# Shaping a minibinder against a Panstrongylus lipocalin

The target is putative salivary lipocalin 4 from Panstrongylus. The site spans its N-terminal helix and a neighbouring group of strands and loops.

Target sequence: MKTFIALTFIGILTYGYAQLVTKTKCKDVTPMDGFSAPEFFTGKWYVTHVQKVTSKTVCQTFDTSAVSSQDLFVSEFTYNKDGQEIPIRCEANSEPVERKLHFSCKSNGNEVFKTEFVVLSTDFKDYAVFYRCVTFTSGSNAGSKADNYLVVSKKSGNEEIPDKAKPFTKDLNLQKCSDLRTLKQIV

The binder is a three-helix protein of 68 residues, starting as: QPMSMFEMLVELLRELGISEDEIKELEEAYEAYEKVLERPGFEAFDSEERRTLERFNDILERLKKQLQ

Modelled complex:
């Protein structure tokens, strides 16, 4: 019993390591039919599940908006580095044909990465499942990529995955953000 | 106070007779691994960070062999 449990925990940790260090190529994922960026990019979205735990701040909150006079969609969030919250602003132009969004993300006015953003499933009002692939554009990591699958909710703390989303999440081995919160600094 | 999965693993390894030297090595590698994860959720790892992650995994693989 104890040996089996120890081997199971080791297996989970080694799987997590493999996910972190596999050279990332952005996946060609199928966007949701009928995705509407103007309907999606409004208000707050709270991350509830992630495929890869790549940092202690992976369970983010996105402040989203549309700037229709500039044909832009905006996503803003913060991350924690050495105890400081660092703001990031991402902007994407409308992309009417492909239903994918390409964000330029800036810190202090300088682009730090680009993000390919693809919604797999959403009802626009309660939940979404999306794929995100980041390409770094500055610093020692320029040209490197990182990807993830995330589930978000319009309601903070709502970790229910609706039945409509389950075909898109069942094979992802998602981790709940509540399970990742063992200390306040993770949230 | 609930124990993390890593803390539970350490206790199981002690109960299974893994030496305190090996457990200390594992704990130190895990601390360094956790520190690498104090970053944005989508930053790429540099070569030093990758070596830190690899060291933790190498220790886990050795312990896996000892338990089998």
């Amino acid at each position: 019993m104890k040996t089996f449990i120890a081997l199971t925990f080791i297996g989970i940790l080694t799987y997590g390591y493999a996910q972190l260090v596999t050279k990332t190529k952005c996946k060609d994922v199928t966007p949701m039919d009928g995705f509407s960026a103007p309907e999606f990019f409004t208000g707050k979205w709270y991350v509830t599940h992630v495929q890869k735990v790549t940092s202690k701040t992976v369970c983010q909150t996105f402040d989203t908006s549309a700037v229709s006079s500039q044909d832009l969609f905006v996503s803003e969030f913060t991350y924690n580095k050495d105890g400081q919250e660092i703001p990031i602003r991402c902007e994407a132009n409308s992309e009417p044909v492909e239903r994918k969004l390409h964000f330029s993300c800036k810190s202090n006015g300088n682009e730090v990465f680009k993000t390919e953003f693809v919604v797999l499933s959403t009802d626009f009002k309660d939940y979404a499942v999306f794929y995100r692939c980041v390409t770094f554009t500055s610093g020692s990591n320029a040209g490197s990529k990182a990807d993830n699958y995330l589930v978000v909710s319009k309601k903070s703390g709502n970790e229910e995955i609706p039945d409509k989303a389950k075909p898109f999440t069942k094979d992802l081995n998602l981790q709940k953000c509540s399970d990742l919160r063992t200390l306040k600094q993770i949230v | 106070q609930p124990m993390s999965m890593f803390e539970m693993l350490v206790e199981l390894l002690r109960e299974l007779g893994i030496s305190e030297d090996e457990i200390k090595e594992l704990e130190e590698a895990y601390e360094a691994y956790e520190k690498v994860l104090e970053r944005p959720g989508f930053e790429a790892f540099d070569s030093e960070e990758r070596r830190t992650l690899e060291r933790f995994n190498d220790i886990l693989e050795r312990l896996k062999k000892q338990l089998q």

All structures and binding effects described here are computed predictions, not laboratory measurements.

## Trial 1: Arg39Asn + Glu43Gly

Arg39Asn + Glu43Gly is predicted to improve binding over the starting design. Both positions lie in the binder's loop between helices 2 and 3. Position 39 loses a backbone hydrogen bond to target Thr57, and position 43 stops resting against target Phe136. However, binder Asp46 gains a hydrogen bond to target Ser140, so the loop may settle better with smaller residues. Both mutations are kept.

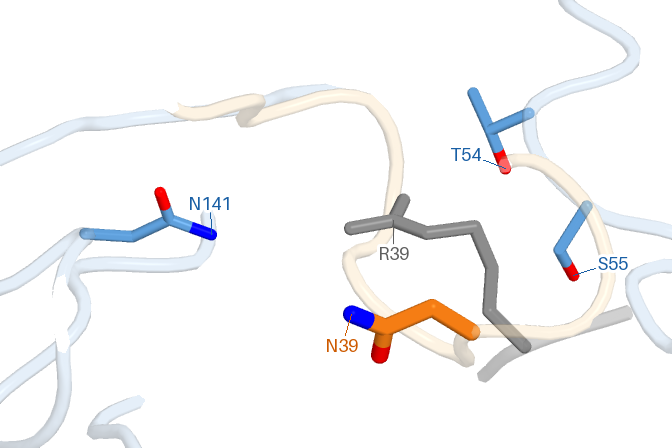
Arg39Asn, with the old side chain gray, the new one orange, and target Thr54, Ser55 and Asn141 blue. In every panel, a dashed line is a polar contact in that particular model; the text counts only contacts that most of the models share.

## Trial 2: Pro2Ser + Gly41Ser

The Pro2Ser + Gly41Ser variant is modelled to engage the target more strongly than the best design so far. Near the binder's N-terminus, Ser2 gives up a backbone hydrogen bond to target Lys184. Loop residue Ser41, like the glycine, only grazes the target. Binder Leu37 gains contact with target Ser55, but the contacts do not clearly explain the improvement. Both mutations carry forward.

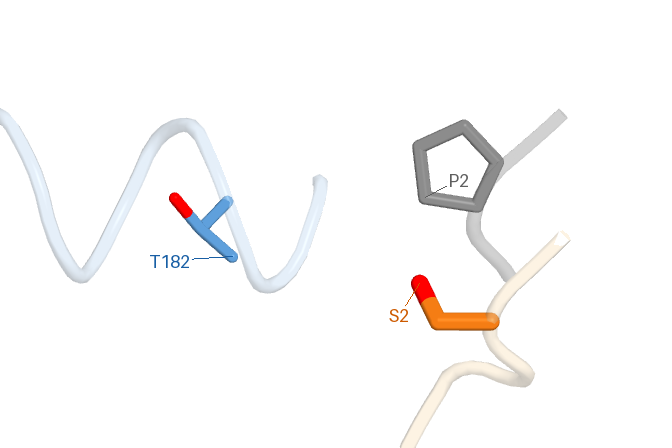
Pro2Ser beside target Thr182.

## Trial 3: Asp46Gly + Gln68Leu

Asp46Gly + Gln68Leu on the binder: predicted binding is down against the best design so far. Glycine removes the loop's hydrogen bond to target Ser140 and its packing against Ser140 and Asn141. At the binder's C-terminus, Leu68 meets target Leu7 as glutamine does, making the loop the likelier cause. Neither is kept.

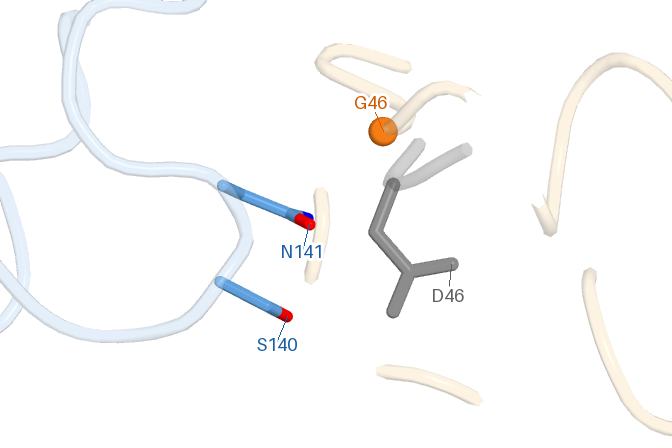
Asp46Gly beside target Ser140 and Asn141.

## Trial 4: Leu37Ala + Lys64Gln

After Leu37Ala + Lys64Gln, the binder is expected to bind far more loosely than the best design so far. In helix 2, Leu37 lies against target Ser55 and Lys56, sharing a backbone hydrogen bond with the latter. Alanine loses these contacts, and binder Glu34 loses its salt bridge to target Lys56. Gln64 still reaches target Leu7, suggesting that lost bulk at position 37 matters more. Both are dropped.

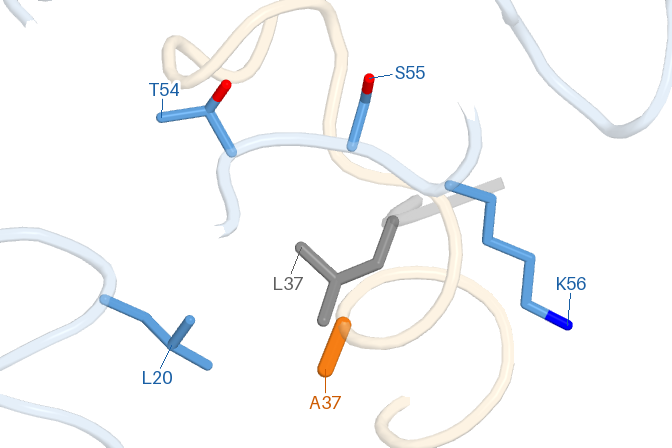
Leu37Ala with target Leu20, Thr54, Ser55 and Lys56.

## Trial 5: Ser2His + Asn39Glu

Relative to the best design so far, Ser2His + Asn39Glu reduces computed binding. His2 gains a backbone hydrogen bond to target Lys184. Asn39 by now rests against target Lys81, and glutamate adds a salt bridge there. These gains do not explain the decline, though exposed salt bridges often contribute little because water competes for the charges. Neither mutation stays.

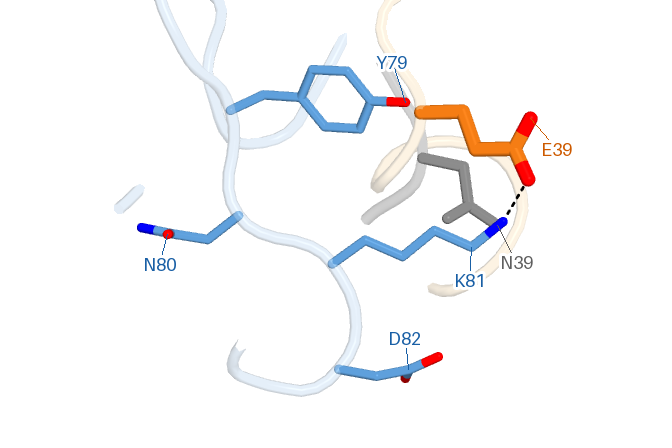
Asn39Glu near target Tyr79, Asn80, Lys81 and Asp82.

## Trial 6: Ser41Gly + Asp46Ser

The Ser41Gly + Asp46Ser variant is predicted to engage the target less strongly than the best design so far. Position 41 remains marginal to the interface. Ser46 still touches target Ser140 but loses aspartate's hydrogen bond to it and the contact with target Asn141. As in trial 3, the carboxylate may be missed, although reversing Ser41 could also contribute. Both are discarded.

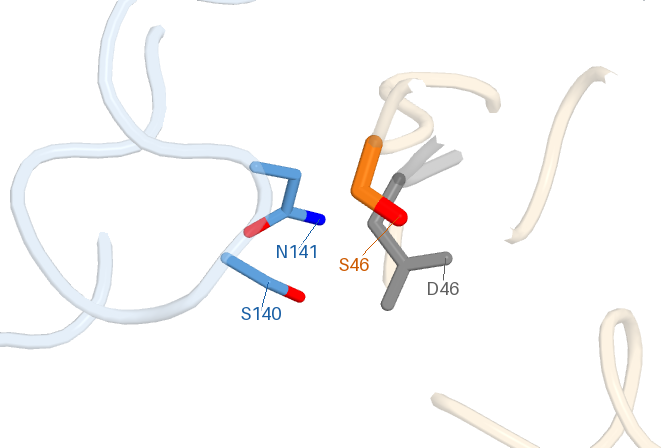
Asp46Ser beside target Ser140 and Asn141.

## Trial 7: Leu37Met + Ser47Asp

Leu37Met + Ser47Asp on the binder: modelled binding is up against the best design so far. Met37 preserves the backbone hydrogen bond with target Lys56 while its side chain reaches target Leu20, Thr54 and Ser55. Its flexible, nonpolar chain plausibly suits this junction of helix and loop. Position 47, in helix 3, has no stable target contact before or after. Elsewhere, binder Ser2 gains a hydrogen bond to target Lys184, and binder Glu61 meets target Thr14. Both mutations are kept.

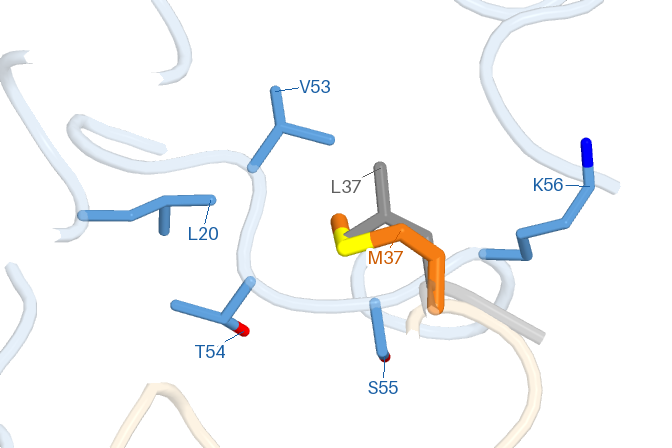
Leu37Met with target Leu20 and Val53 through Lys56.

## Trial 8: Met37Leu + Asn57His

After Met37Leu + Asn57His, the binder is expected to bind more loosely than the best design so far. Leucine contacts target Lys56 but lacks methionine's wider reach. His57 stays against target Tyr17, yet its helix 3 neighbours lose contacts: Glu54 with target Tyr17, and Leu60 and Glu61 with target Thr14. Either mutation could be responsible, and neither is kept.

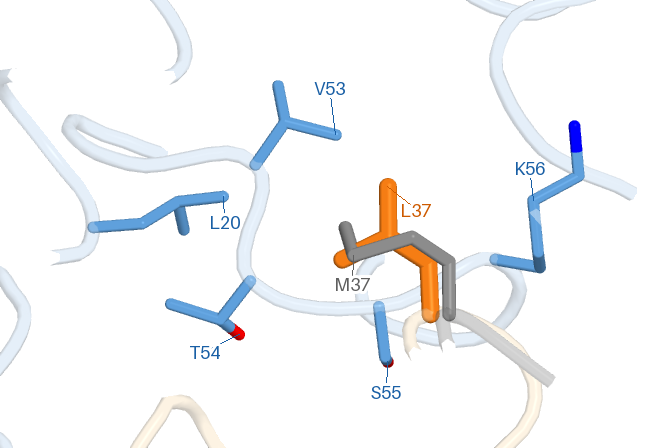
Met37Leu with target Leu20 and Val53 through Lys56.

## Trial 9: Phe42Tyr + Ala44Leu

Phe42Tyr + Ala44Leu greatly reduces predicted binding relative to the best design so far. Loop residue Phe42 nestles among target Phe77, Phe113, Arg132, Val134 and Phe136. Tyrosine retains only Phe113 and Val134, perhaps because its hydroxyl fits this largely nonpolar pocket poorly. Leu44 loses alanine's backbone hydrogen bond to target Asn141 and contact with target Lys145, possibly through crowding. Both are dropped.

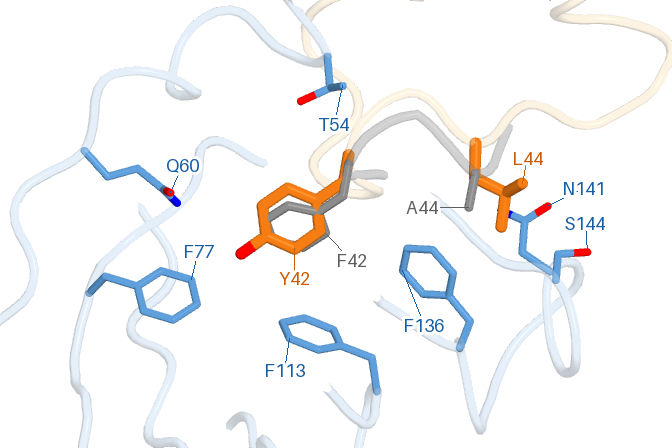
Phe42Tyr + Ala44Leu among target Phe77, Phe113, Phe136, Asn141 and Ser144.

## Trial 10: Phe42Val + Asp46Tyr

The Phe42Val + Asp46Tyr variant is computed to engage the target far less strongly than the best design so far. The binder shifts position, and neither new residue holds a lasting contact. Valine is probably too short to fill the aromatic pocket, while tyrosine forfeits the hydrogen bond to target Ser140. Neither carries forward.

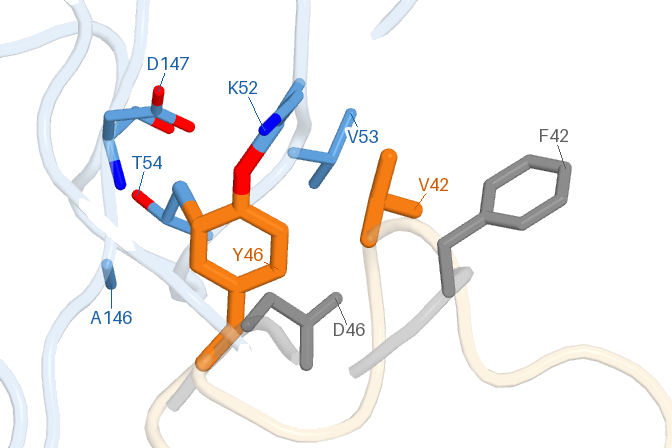
Phe42Val + Asp46Tyr, with the old binder overlaid on the new pose, near target Lys52, Val53, Thr54, Ala146 and Asp147.

## Trial 11: Ala44Lys + Phe45Met

Ala44Lys + Phe45Met on the binder: predicted binding is sharply down against the best design so far. Lys44 loses alanine's contacts with target Phe136 and Lys145 and its backbone hydrogen bond to target Asn141. Met45 keeps target Leu20 and adds Val21. Binder Phe42 also parts from target Phe77, and binder Asp46 from target Ser140, suggesting that the whole loop is disturbed. Neither mutation stays.

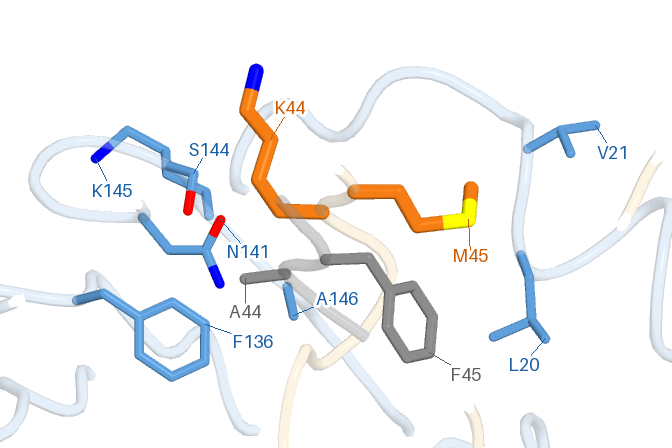
Ala44Lys + Phe45Met near target Leu20, Val21, Phe136, Asn141 and Ser144.

## Trial 12: Glu15Arg + Leu53Glu

After Glu15Arg + Leu53Glu, the binder is expected to bind far more loosely than the best design so far. The variant cannot be placed reliably, so only the old contacts offer clues. Glu15 in helix 1 forms a salt bridge with target Lys2, which arginine would likely repel. Leu53 in helix 3 leans on target Tyr17, where glutamate would replace a nonpolar surface with charge. Both are discarded.

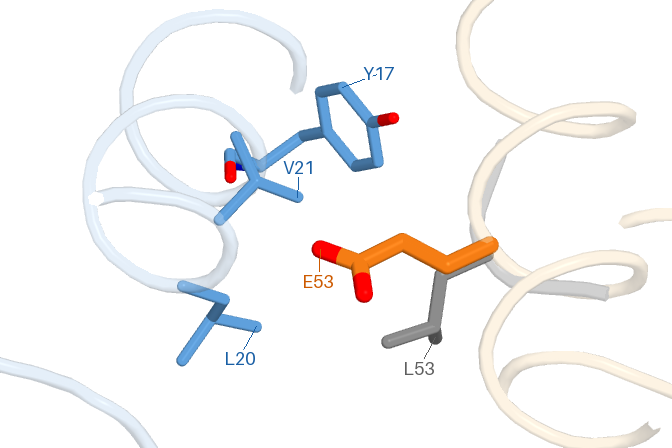
Leu53Glu, overlaid on the earlier design's pose, near target Tyr17, Leu20 and Val21.

## Trial 13: Met37Leu + Ser41Asp

Met37Leu + Ser41Asp greatly reduces modelled binding relative to the best design so far. Leu37 keeps target Leu20 but loses Thr54 and Ser55. Unlike the lightly touching serine, Asp41 meets target Val58, forming a salt bridge with target Arg132 and a backbone hydrogen bond to target Thr54. These may pull the loop out of place, since binder Ala44 leaves target Ser144 and binder Asp46 loses its hydrogen bond. Neither mutation is kept.

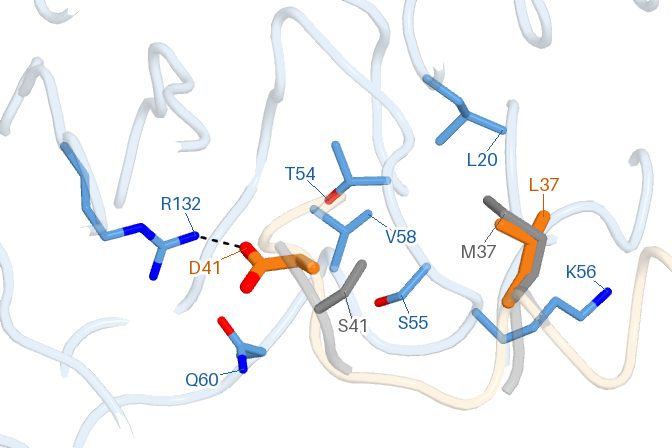
Met37Leu + Ser41Asp near target Leu20, Thr54, Lys56, Val58 and Arg132.

## Trial 14: Leu12Glu + Ala44Glu

The Leu12Glu + Ala44Glu variant is predicted to engage the target far less strongly than the best design so far, and no dependable bound arrangement emerges. Leu12 in helix 1 normally covers target Lys2, Ile5, Ala6 and Phe9, while Ala44 tucks against target Phe136. Burying charge at either spot is probably costly. Both are dropped.

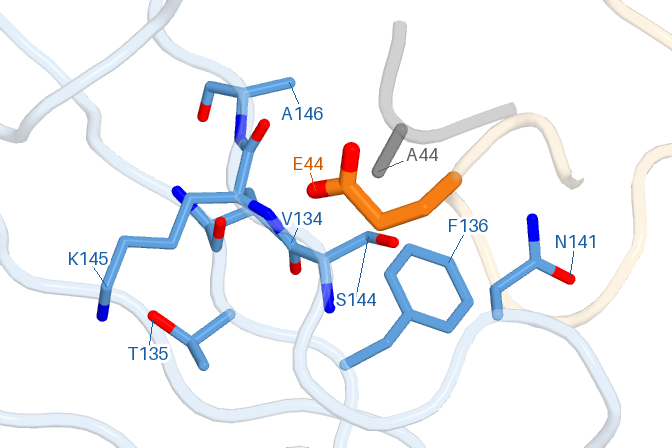
Ala44Glu, overlaid on the earlier design's pose, near target Phe136, Asn141, Ser144 and Lys145.

## Trial 15: Glu15Asp + Glu61Arg

Glu15Asp + Glu61Arg on the binder: computed binding is down against the best design so far. The shorter Asp15 keeps the salt bridge to target Lys2 but no longer lies against that residue. Arg61 loses glutamate's contact with target Thr14, and binder Glu49 loses a hydrogen bond to target Asn141. Either mutation may contribute, and neither is kept.

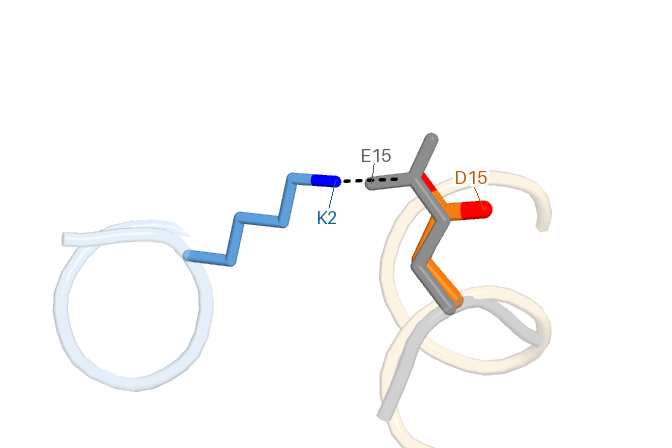
Glu15Asp beside target Lys2.

## What this target wants

The best design overall comes from trial 7 and is predicted, in a confidently modelled complex, to bind far better than the start. It carries Pro2Ser + Leu37Met + Arg39Asn + Gly41Ser + Glu43Gly + Ser47Asp.

Final sequence: QSMSMFEMLVELLRELGISEDEIKELEEAYEAYEKVMENPSFGAFDDEERRTLERFNDILERLKKQLQ

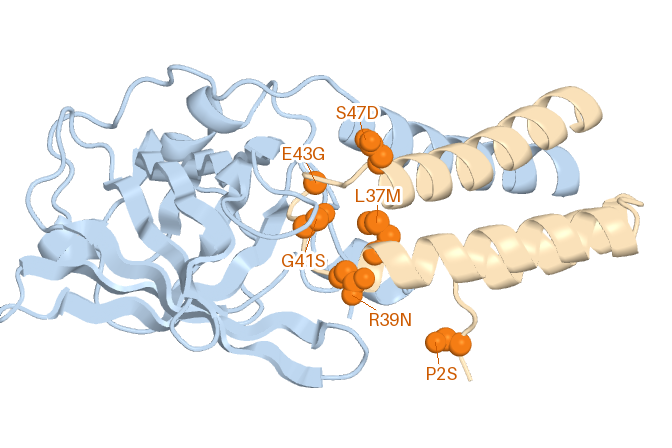
The final complex, with the target pale blue, the binder pale orange and side chains that differ from the start as orange spheres.

Because mutations come in pairs, preferences at single positions remain inferences. Along the target's N-terminal helix, the predictions favor a nonpolar binder face, here Met5, Leu9, Leu12, Leu53 and Leu60, with binder Glu15 opposite target Lys2. At the neighbouring strands and loops, they favor a binder with flexible Met37, aromatic Phe42 in the pocket, small Ala44, and Asp46 hydrogen bonding to target Ser140.

They disfavor charge at binder positions 12 and 53, a truncated side chain at 37, valine or tyrosine at 42, and bulk at 44. They also caution against adding a salt bridge at the expense of the loop's existing fit.